Designing a minibinder for a bacterial DUF6966 protein

The binder covers a mostly helical surface of a bacterial DUF6966 domain-containing protein, where charged and hydrophobic side chains lie together, along with a short stretch of loop. All structures and outcomes here are a prediction model's presumably reasonable guesses, not measurements.

Target sequence: MTKFSNNQSEPSNWEEQLELLQGYTLELQSLAREMVTLLRAHNESNWEQIYSNFAQAIGNSKSNRQRLKAIDYIHSIYGGMGSWNDFYLLALGEAEKQRMSLGIAIYNLANKTKTQILTGPEEPKRSLWEKLKGKLS

Starting binder, 70 residues: PRRLTDADYREEVRRHLEFLRAAARIVRSNPGVPEEIKAQLRGMASYAERFFRIFGMDVSEFPSLRRALA

The predicted pose of the binder on its target:
């Protein structure tokens, strides 16, 4: 069926692009929820809240603008002093391996999603009337 | 980390444009810039243009930027 479409790296129209993007954002939400569960179990409430905010934002995204805003939010935690990278240096054994793996998977898939948005078929423009009505939603 | 506002995105747009303008000036003044570097800069301009369009920002400068990086 279309689950394993040959056009996953080169969608030819917006409908195919949207299907691909929706798959990416659902996977991102799933990974983020796994991270939330792990961080909650280790009383990392500040990091937990950040990934929970991301899971909600990416899972509820309905436009490329919203997808990019969510991606930029989570990308902002990687790098700099006091960043996500500094945190993982606290050795937690198997939990730290899982944290690092999830963090890397989220970062890479978010990058892949952003690249797909910026290089693949464009999202159709809504009419001015539809834009005005949609602002209230 | 904080959620980015429209003002934050306008500032990011301004920084991208400043970078691309500076890159275009360098390419114009240096005929020996490798084609690979120019191609990378044109790709960055294309990504930026798509980003500006998604956020409803002015894209009118990109045709001239791409010509300068040709």
């Amino acid at each position: 069926m279309t689950k394993f479409s040959n056009n996953q790296s080169e969608p030819s129209n917006w409908e195919e692009q949207l299907e691909l993007l929706q798959g990416y954002t659902l996977e991102l939400q799933s990974l983020a929820r796994e991270m939330v569960t792990l961080l909650r179990a280790h009383n990392e409430s500040n990091w937990e809240q950040i990934y929970s905010n991301f899971a909600q934002a990416i899972g509820n995204s309905k436009s490329n603008r919203q997808r990019l805003k969510a991606i930029d939010y989570i990308h902002s935690i990687y790098g700099g002093m006091g960043s996500w990278n500094d945190f993982y240096l606290l050795a937690l054994g198997e939990a730290e391996k899982q944290r690092m793996s999830l963090g890397i998977a989220i970062y890479n898939l978010a990058n892949k999603t952003k690249t797909q948005i910026l290089t693949g078929p464009e999202e159709p423009k809504r009419s001015l009337w539809e834009k005005l009505k949609g602002k209230l939603s | 980390p904080r959620r980015l506002t429209d003002a934050d995105y306008r500032e990011e747009v301004r920084r991208h444009l400043e970078f691309l303008r500076a890159a275009a000036r360098i390419v114009r003044s240096n005929p020996g810039v490798p084609e690979e570097i120019k191609a990378q800069l044109r790709g960055m301009a294309s990504y930026a243009e798509r980003f500006f369009r998604i956020f409803g920002m002015d894209v009118s400068e990109f045709p001239s930027l791409r010509r300068a990086l040709a």

Does phenylalanine in place of Leu4, a binder loop residue that only grazes target Asp72, hurt binding? No, it is predicted to help, and this design becomes the current lead. The ring rests against target Asp72 and Ser76, and binder Arg2 gains a backbone hydrogen bond to Ser76, though binder Pro1 leaves target Ile77. The broader side chain probably seats the loop more fully.

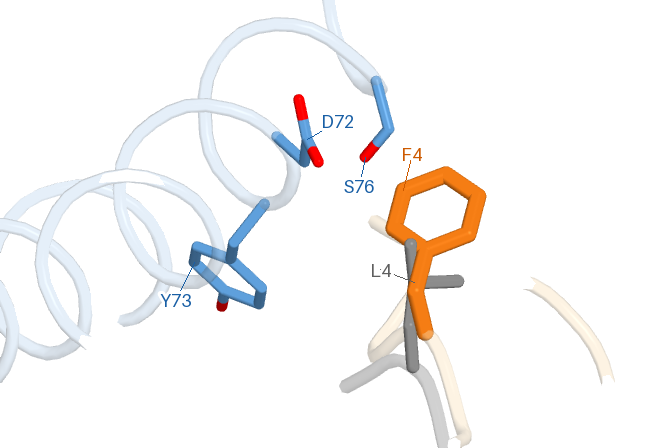
Phenylalanine (orange) in place of Leu4 (gray), with target Asp72, Tyr73 and Ser76 in blue. In every panel, a dashed line is a polar contact in that particular model; the text goes by what most predictions agree on, which may be fewer bonds.

What happens to affinity with glutamate in place of Arg3, a binder loop residue lying against target Tyr73? Predicted affinity holds about steady, and the current lead stays. Glutamate also meets Tyr73, suggesting that this contact depends little on charge.

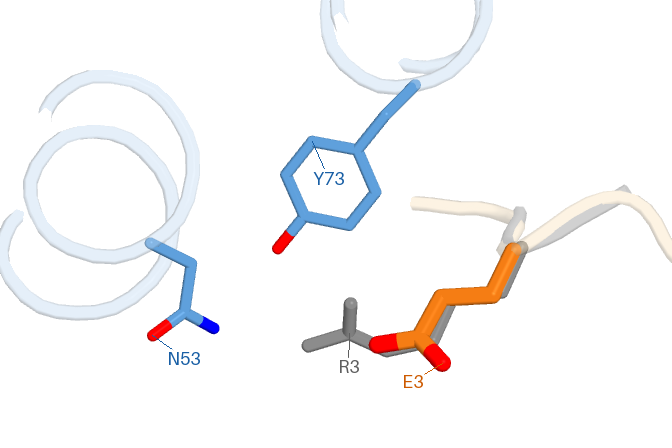
Glutamate in place of Arg3, with target Asn53 and Tyr73.

Is the binder worse with alanine in place of Phe52, which sits in its second helix and makes no lasting contact with the target? No, it is predicted to bind better, and the change is kept. Alanine makes no lasting contact either. Binder Tyr9 and Arg50 gain hydrogen bonds to the backbones of target Leu68 and Leu118, respectively, while binder Phe4 and Phe55 lose some packing. The effect looks indirect, perhaps a resettling of the helices.

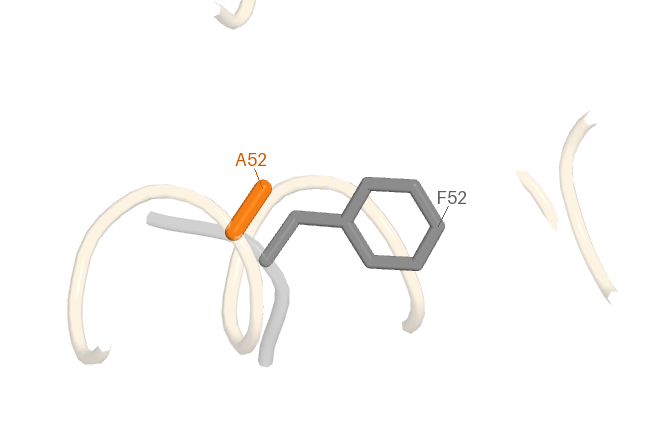
Alanine in place of Phe52, with no target residue near enough to draw.

Does glutamate in place of the binder's Phe4, which rests on target Asp72, leave binding intact? No, predicted binding is greatly impaired. The change puts a negative charge beside Asp72, and the hydrogen bonds from binder Arg2 to target Ser76 and binder Tyr9 to target Leu68 disappear. Repulsion probably compounds the loss of the ring.

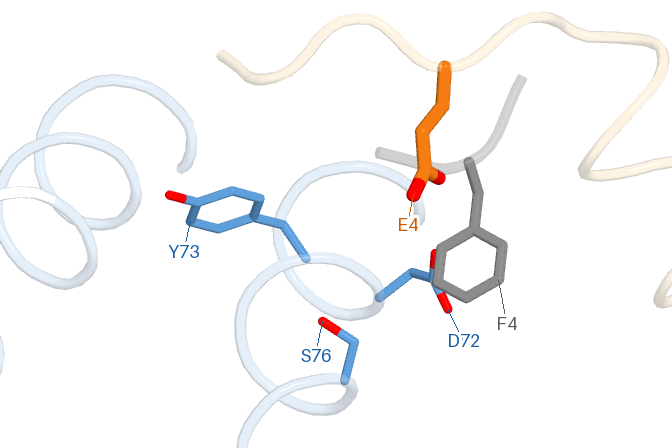
Glutamate in place of Phe4, with target Asp72, Tyr73 and Ser76.

Does serine in place of that same Phe4, over target Asp72, hurt binding? Yes, modelled binding suffers badly, so phenylalanine stays. Serine hydrogen-bonds to Asp72, and binder Arg53 and Phe55 gain packing. However, binder Asp6 loses its salt bridge to target Lys69, and binder Tyr9 loses its bond to target Leu68 and its packing against Asp72. A small polar group apparently cannot stand in for a broad ring here.

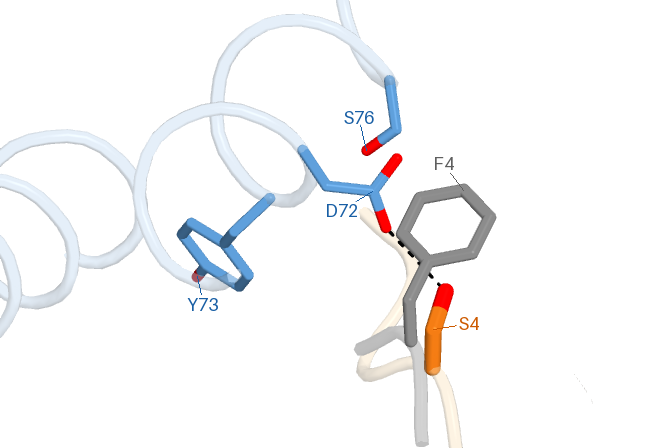
Serine in place of Phe4, with target Asp72, Tyr73 and Ser76.

How does affinity respond to methionine in place of the binder's Arg3, which leans on target Tyr73? Computed affinity is about level, and the change is not kept. Methionine touches target Lys69 as well as Tyr73, and binder Pro1 regains target Ile77, but binder Arg2 loses its bond to target Ser76. The gains and the loss may cancel.

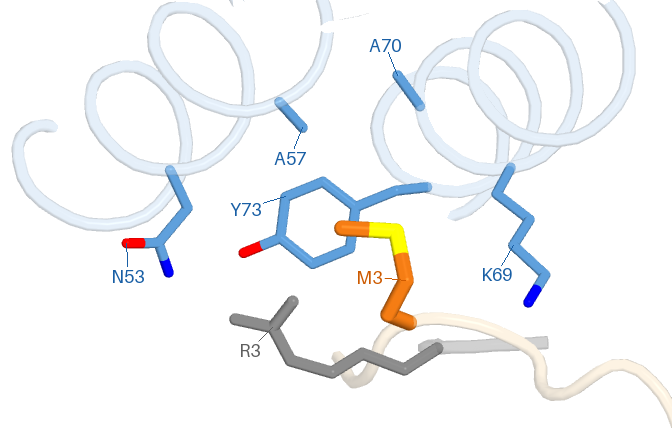
Methionine in place of Arg3, with target residues including Lys69 and Tyr73.

Is the binder worse with leucine in place of Phe51, which reaches from its second helix to target Leu68 and Leu118? No, it is expected to bind better, and this becomes the current lead. Leucine only brushes those two residues, so the contacts do not explain the gain. Possibly the ring is a little too bulky for the space.

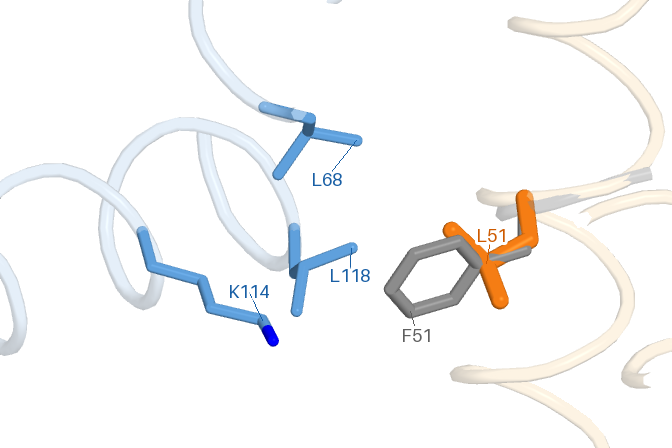
Leucine in place of Phe51, with target Leu68, Lys114 and Leu118.

Tyr9, in the binder's first helix, lies against target Lys69 and Asp72 and hydrogen-bonds to Asp72 and the backbone of Leu68. Does aspartate in place of Tyr9 leave binding intact? No, predicted binding is far worse, and the binder cannot be placed with confidence. Aspartate is probably too short to reproduce those contacts, and it would bring a like charge toward Asp72.

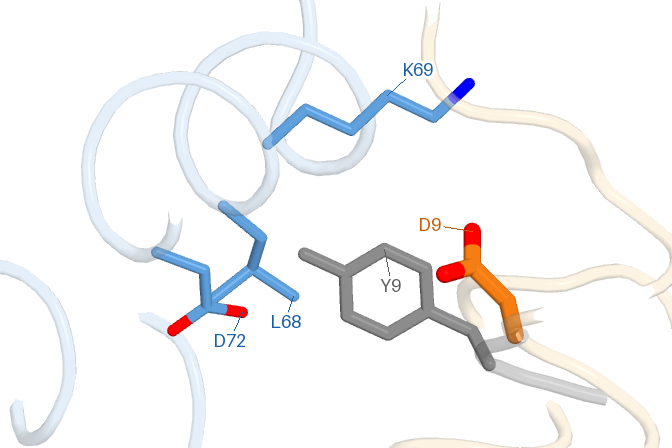
Aspartate in place of Tyr9, laid onto the earlier design's pose, with target Leu68, Lys69 and Asp72.

Does leucine in place of the binder's Arg3, the neighbor of target Tyr73, hurt binding? Yes, it is predicted to hurt, and arginine stays. Leucine still meets Tyr73, but binder Arg2 loses its bond to target Ser76. Methionine loses that bond too without a net penalty, so this cannot be the whole reason. Leucine's branched shape may fit less well than the more flexible arginine, glutamate and methionine.

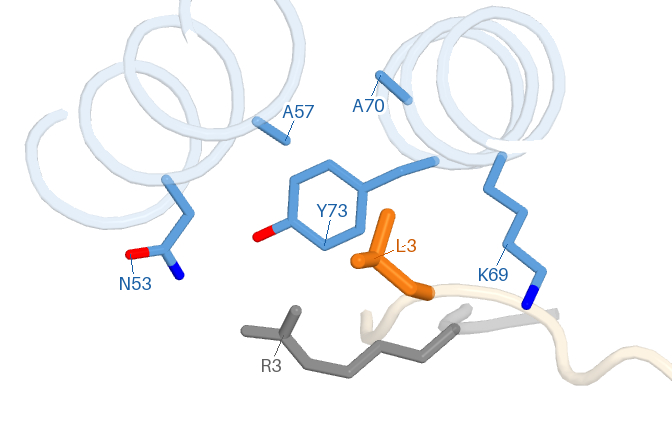
Leucine in place of Arg3, with target residues including Lys69 and Tyr73.

Arg50, in the binder's second helix, hydrogen-bonds to the backbones of target Ile117, Leu118 and Gly120, lies along Leu118, Thr119 and Glu122, and forms a salt bridge with Glu122. What happens to affinity with serine in place of Arg50? Predicted affinity falls sharply, and no reliable bound arrangement emerges. Serine presumably lacks the reach and charge to hold the spot where the target's helix ends and exposes its backbone oxygens.

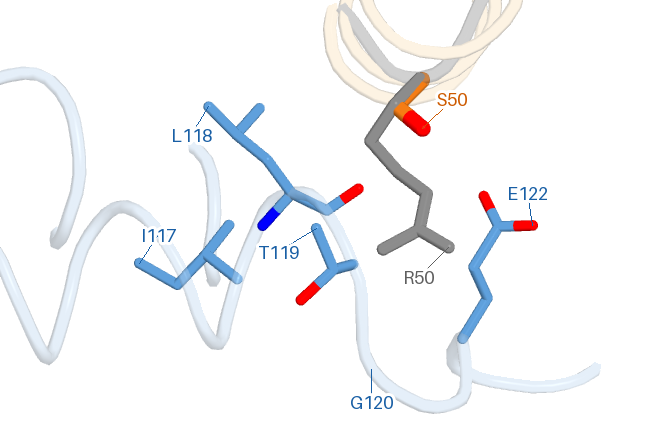
Serine in place of Arg50, laid onto the earlier design's pose, with target Ile117 through Gly120 and Glu122.

Is the binder worse with methionine in place of its Pro1, which sits against target Ile50 and Tyr73? Yes, it is modelled to bind far worse. Methionine keeps only Tyr73, and although binder Phe4 now meets Tyr73 too, binder Arg50 slips off target Thr119. Proline's compact, rigid ring may be what holds the tip of the chain against Ile50.

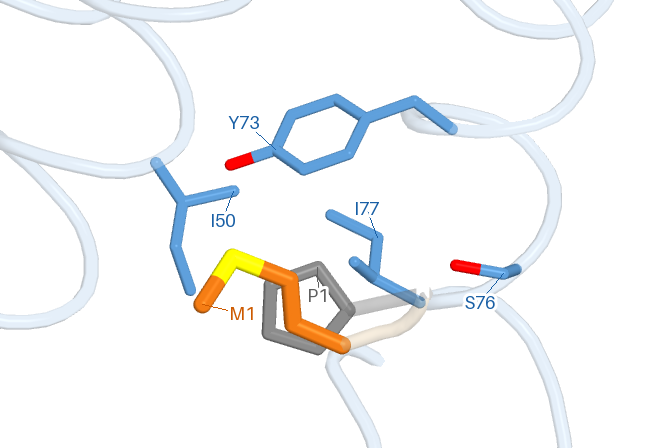
Methionine in place of Pro1, with target Ile50, Tyr73, Ser76 and Ile77.

Does glutamate in place of Phe55, which extends from the binder's second helix onto target Arg65, leave binding intact? No, computed binding is severely impaired, and the binder's position becomes uncertain. Although glutamate could in principle pair with arginine, this spot seems to need a broad nonpolar face for Arg65 to lie against.

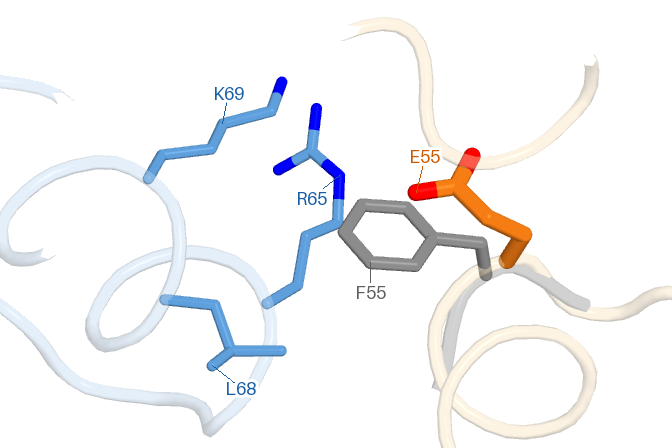
Glutamate in place of Phe55, laid onto the earlier design's pose, with target Arg65, Leu68 and Lys69.

Does serine in place of Arg2, the binder loop residue with a backbone hydrogen bond to target Ser76, hurt binding? Yes, the predicted loss is large. Serine only skims target Tyr73 and Ser76. Binder Arg3 leaves Tyr73 and binder Tyr9 loses its bond to target Leu68, though binder Leu51 and Arg53 gain packing. Even with a backbone contact, the side chain may matter by shaping the loop.

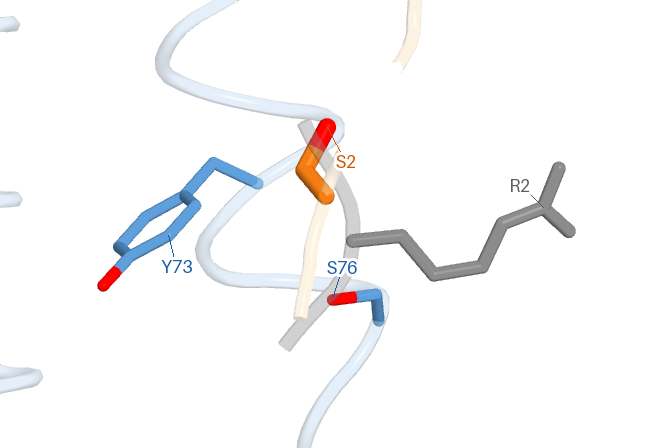
Serine in place of Arg2, with target Tyr73 and Ser76.

What becomes of affinity with tryptophan in place of Tyr47, which touches target Leu118 from the binder's second helix? Predicted affinity falls, so tyrosine stays. Tryptophan keeps that contact and binder Leu51 closes on Leu118, but binder Arg50 loses its packing against target Thr119. The larger ring may nudge the arginine from its best position.

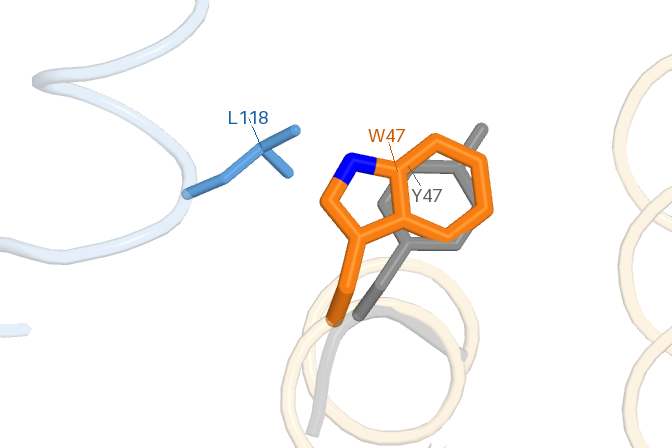
Tryptophan in place of Tyr47, with target Leu118.

Is the binder worse with tyrosine in place of Ile54, a residue of its second helix that nestles against target Asn64, Arg65 and Leu68? Yes, it is predicted to bind far worse, with no trustworthy placement on the target. The long aromatic side chain probably cannot fit where the compact isoleucine does.

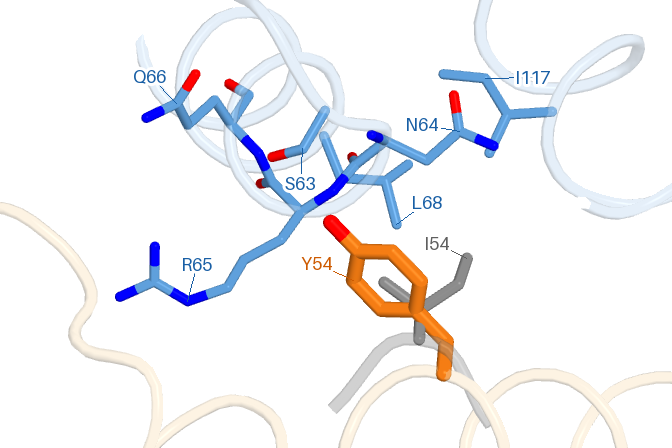
Tyrosine in place of Ile54, laid onto the earlier design's pose, with target residues including Asn64, Arg65 and Leu68.

Does glutamate in place of the binder's Arg50, with its bonds to the target backbone and its salt bridge to target Glu122, leave binding intact? No, modelled binding is far weaker, and the complex has no dependable arrangement. Glutamate cannot donate those hydrogen bonds and would repel Glu122. Since serine also fares badly, losing arginine's interactions is probably damaging enough by itself.

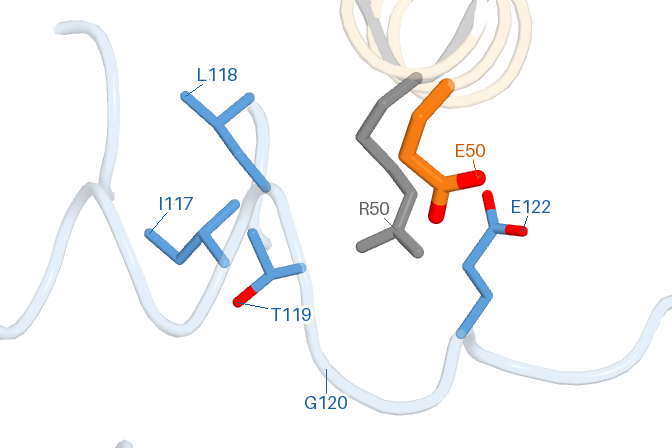
Glutamate in place of Arg50, laid onto the earlier design's pose, with target Ile117 through Gly120 and Glu122.

The best design of the series carries phenylalanine in place of Leu4, leucine in place of Phe51 and alanine in place of Phe52. It is predicted to bind far better than the start, with a confidently modelled interface.

Final sequence: PRRFTDADYREEVRRHLEFLRAAARIVRSNPGVPEEIKAQLRGMASYAERLARIFGMDVSEFPSLRRALA

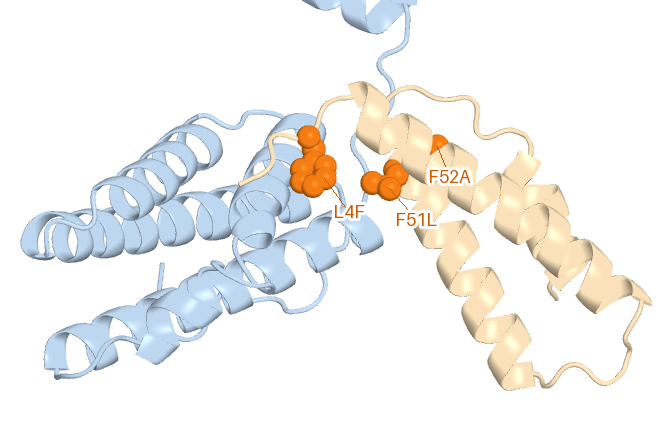
The whole final complex, with the target pale blue, the binder pale orange and the side chains that differ from the start as orange spheres.

What does this target want from a binder? In the binder's opening loop, the predictions favor proline at position 1 against target Ile50 and Tyr73, arginine at 2, and an aromatic ring at 4 over target Asp72. Position 3 accepts either charge or methionine. In the first helix they favor tyrosine at 9, which both packs and hydrogen-bonds. In the second they favor arginine at 50 for the target's backbone and Glu122, a compact hydrophobic side chain at 54, phenylalanine at 55 against target Arg65, and the smaller leucine and alanine at 51 and 52. Binder Asp6 forms salt bridges with target Arg65 and Lys69, and binder Arg53 with target Glu122, though no design tests them.

The predictions argue against acidic residues at binder positions 4, 9, 50 and 55, serine at 2, 4 and 50, methionine at 1, leucine at 3, and bulkier aromatic side chains at 47 and 54.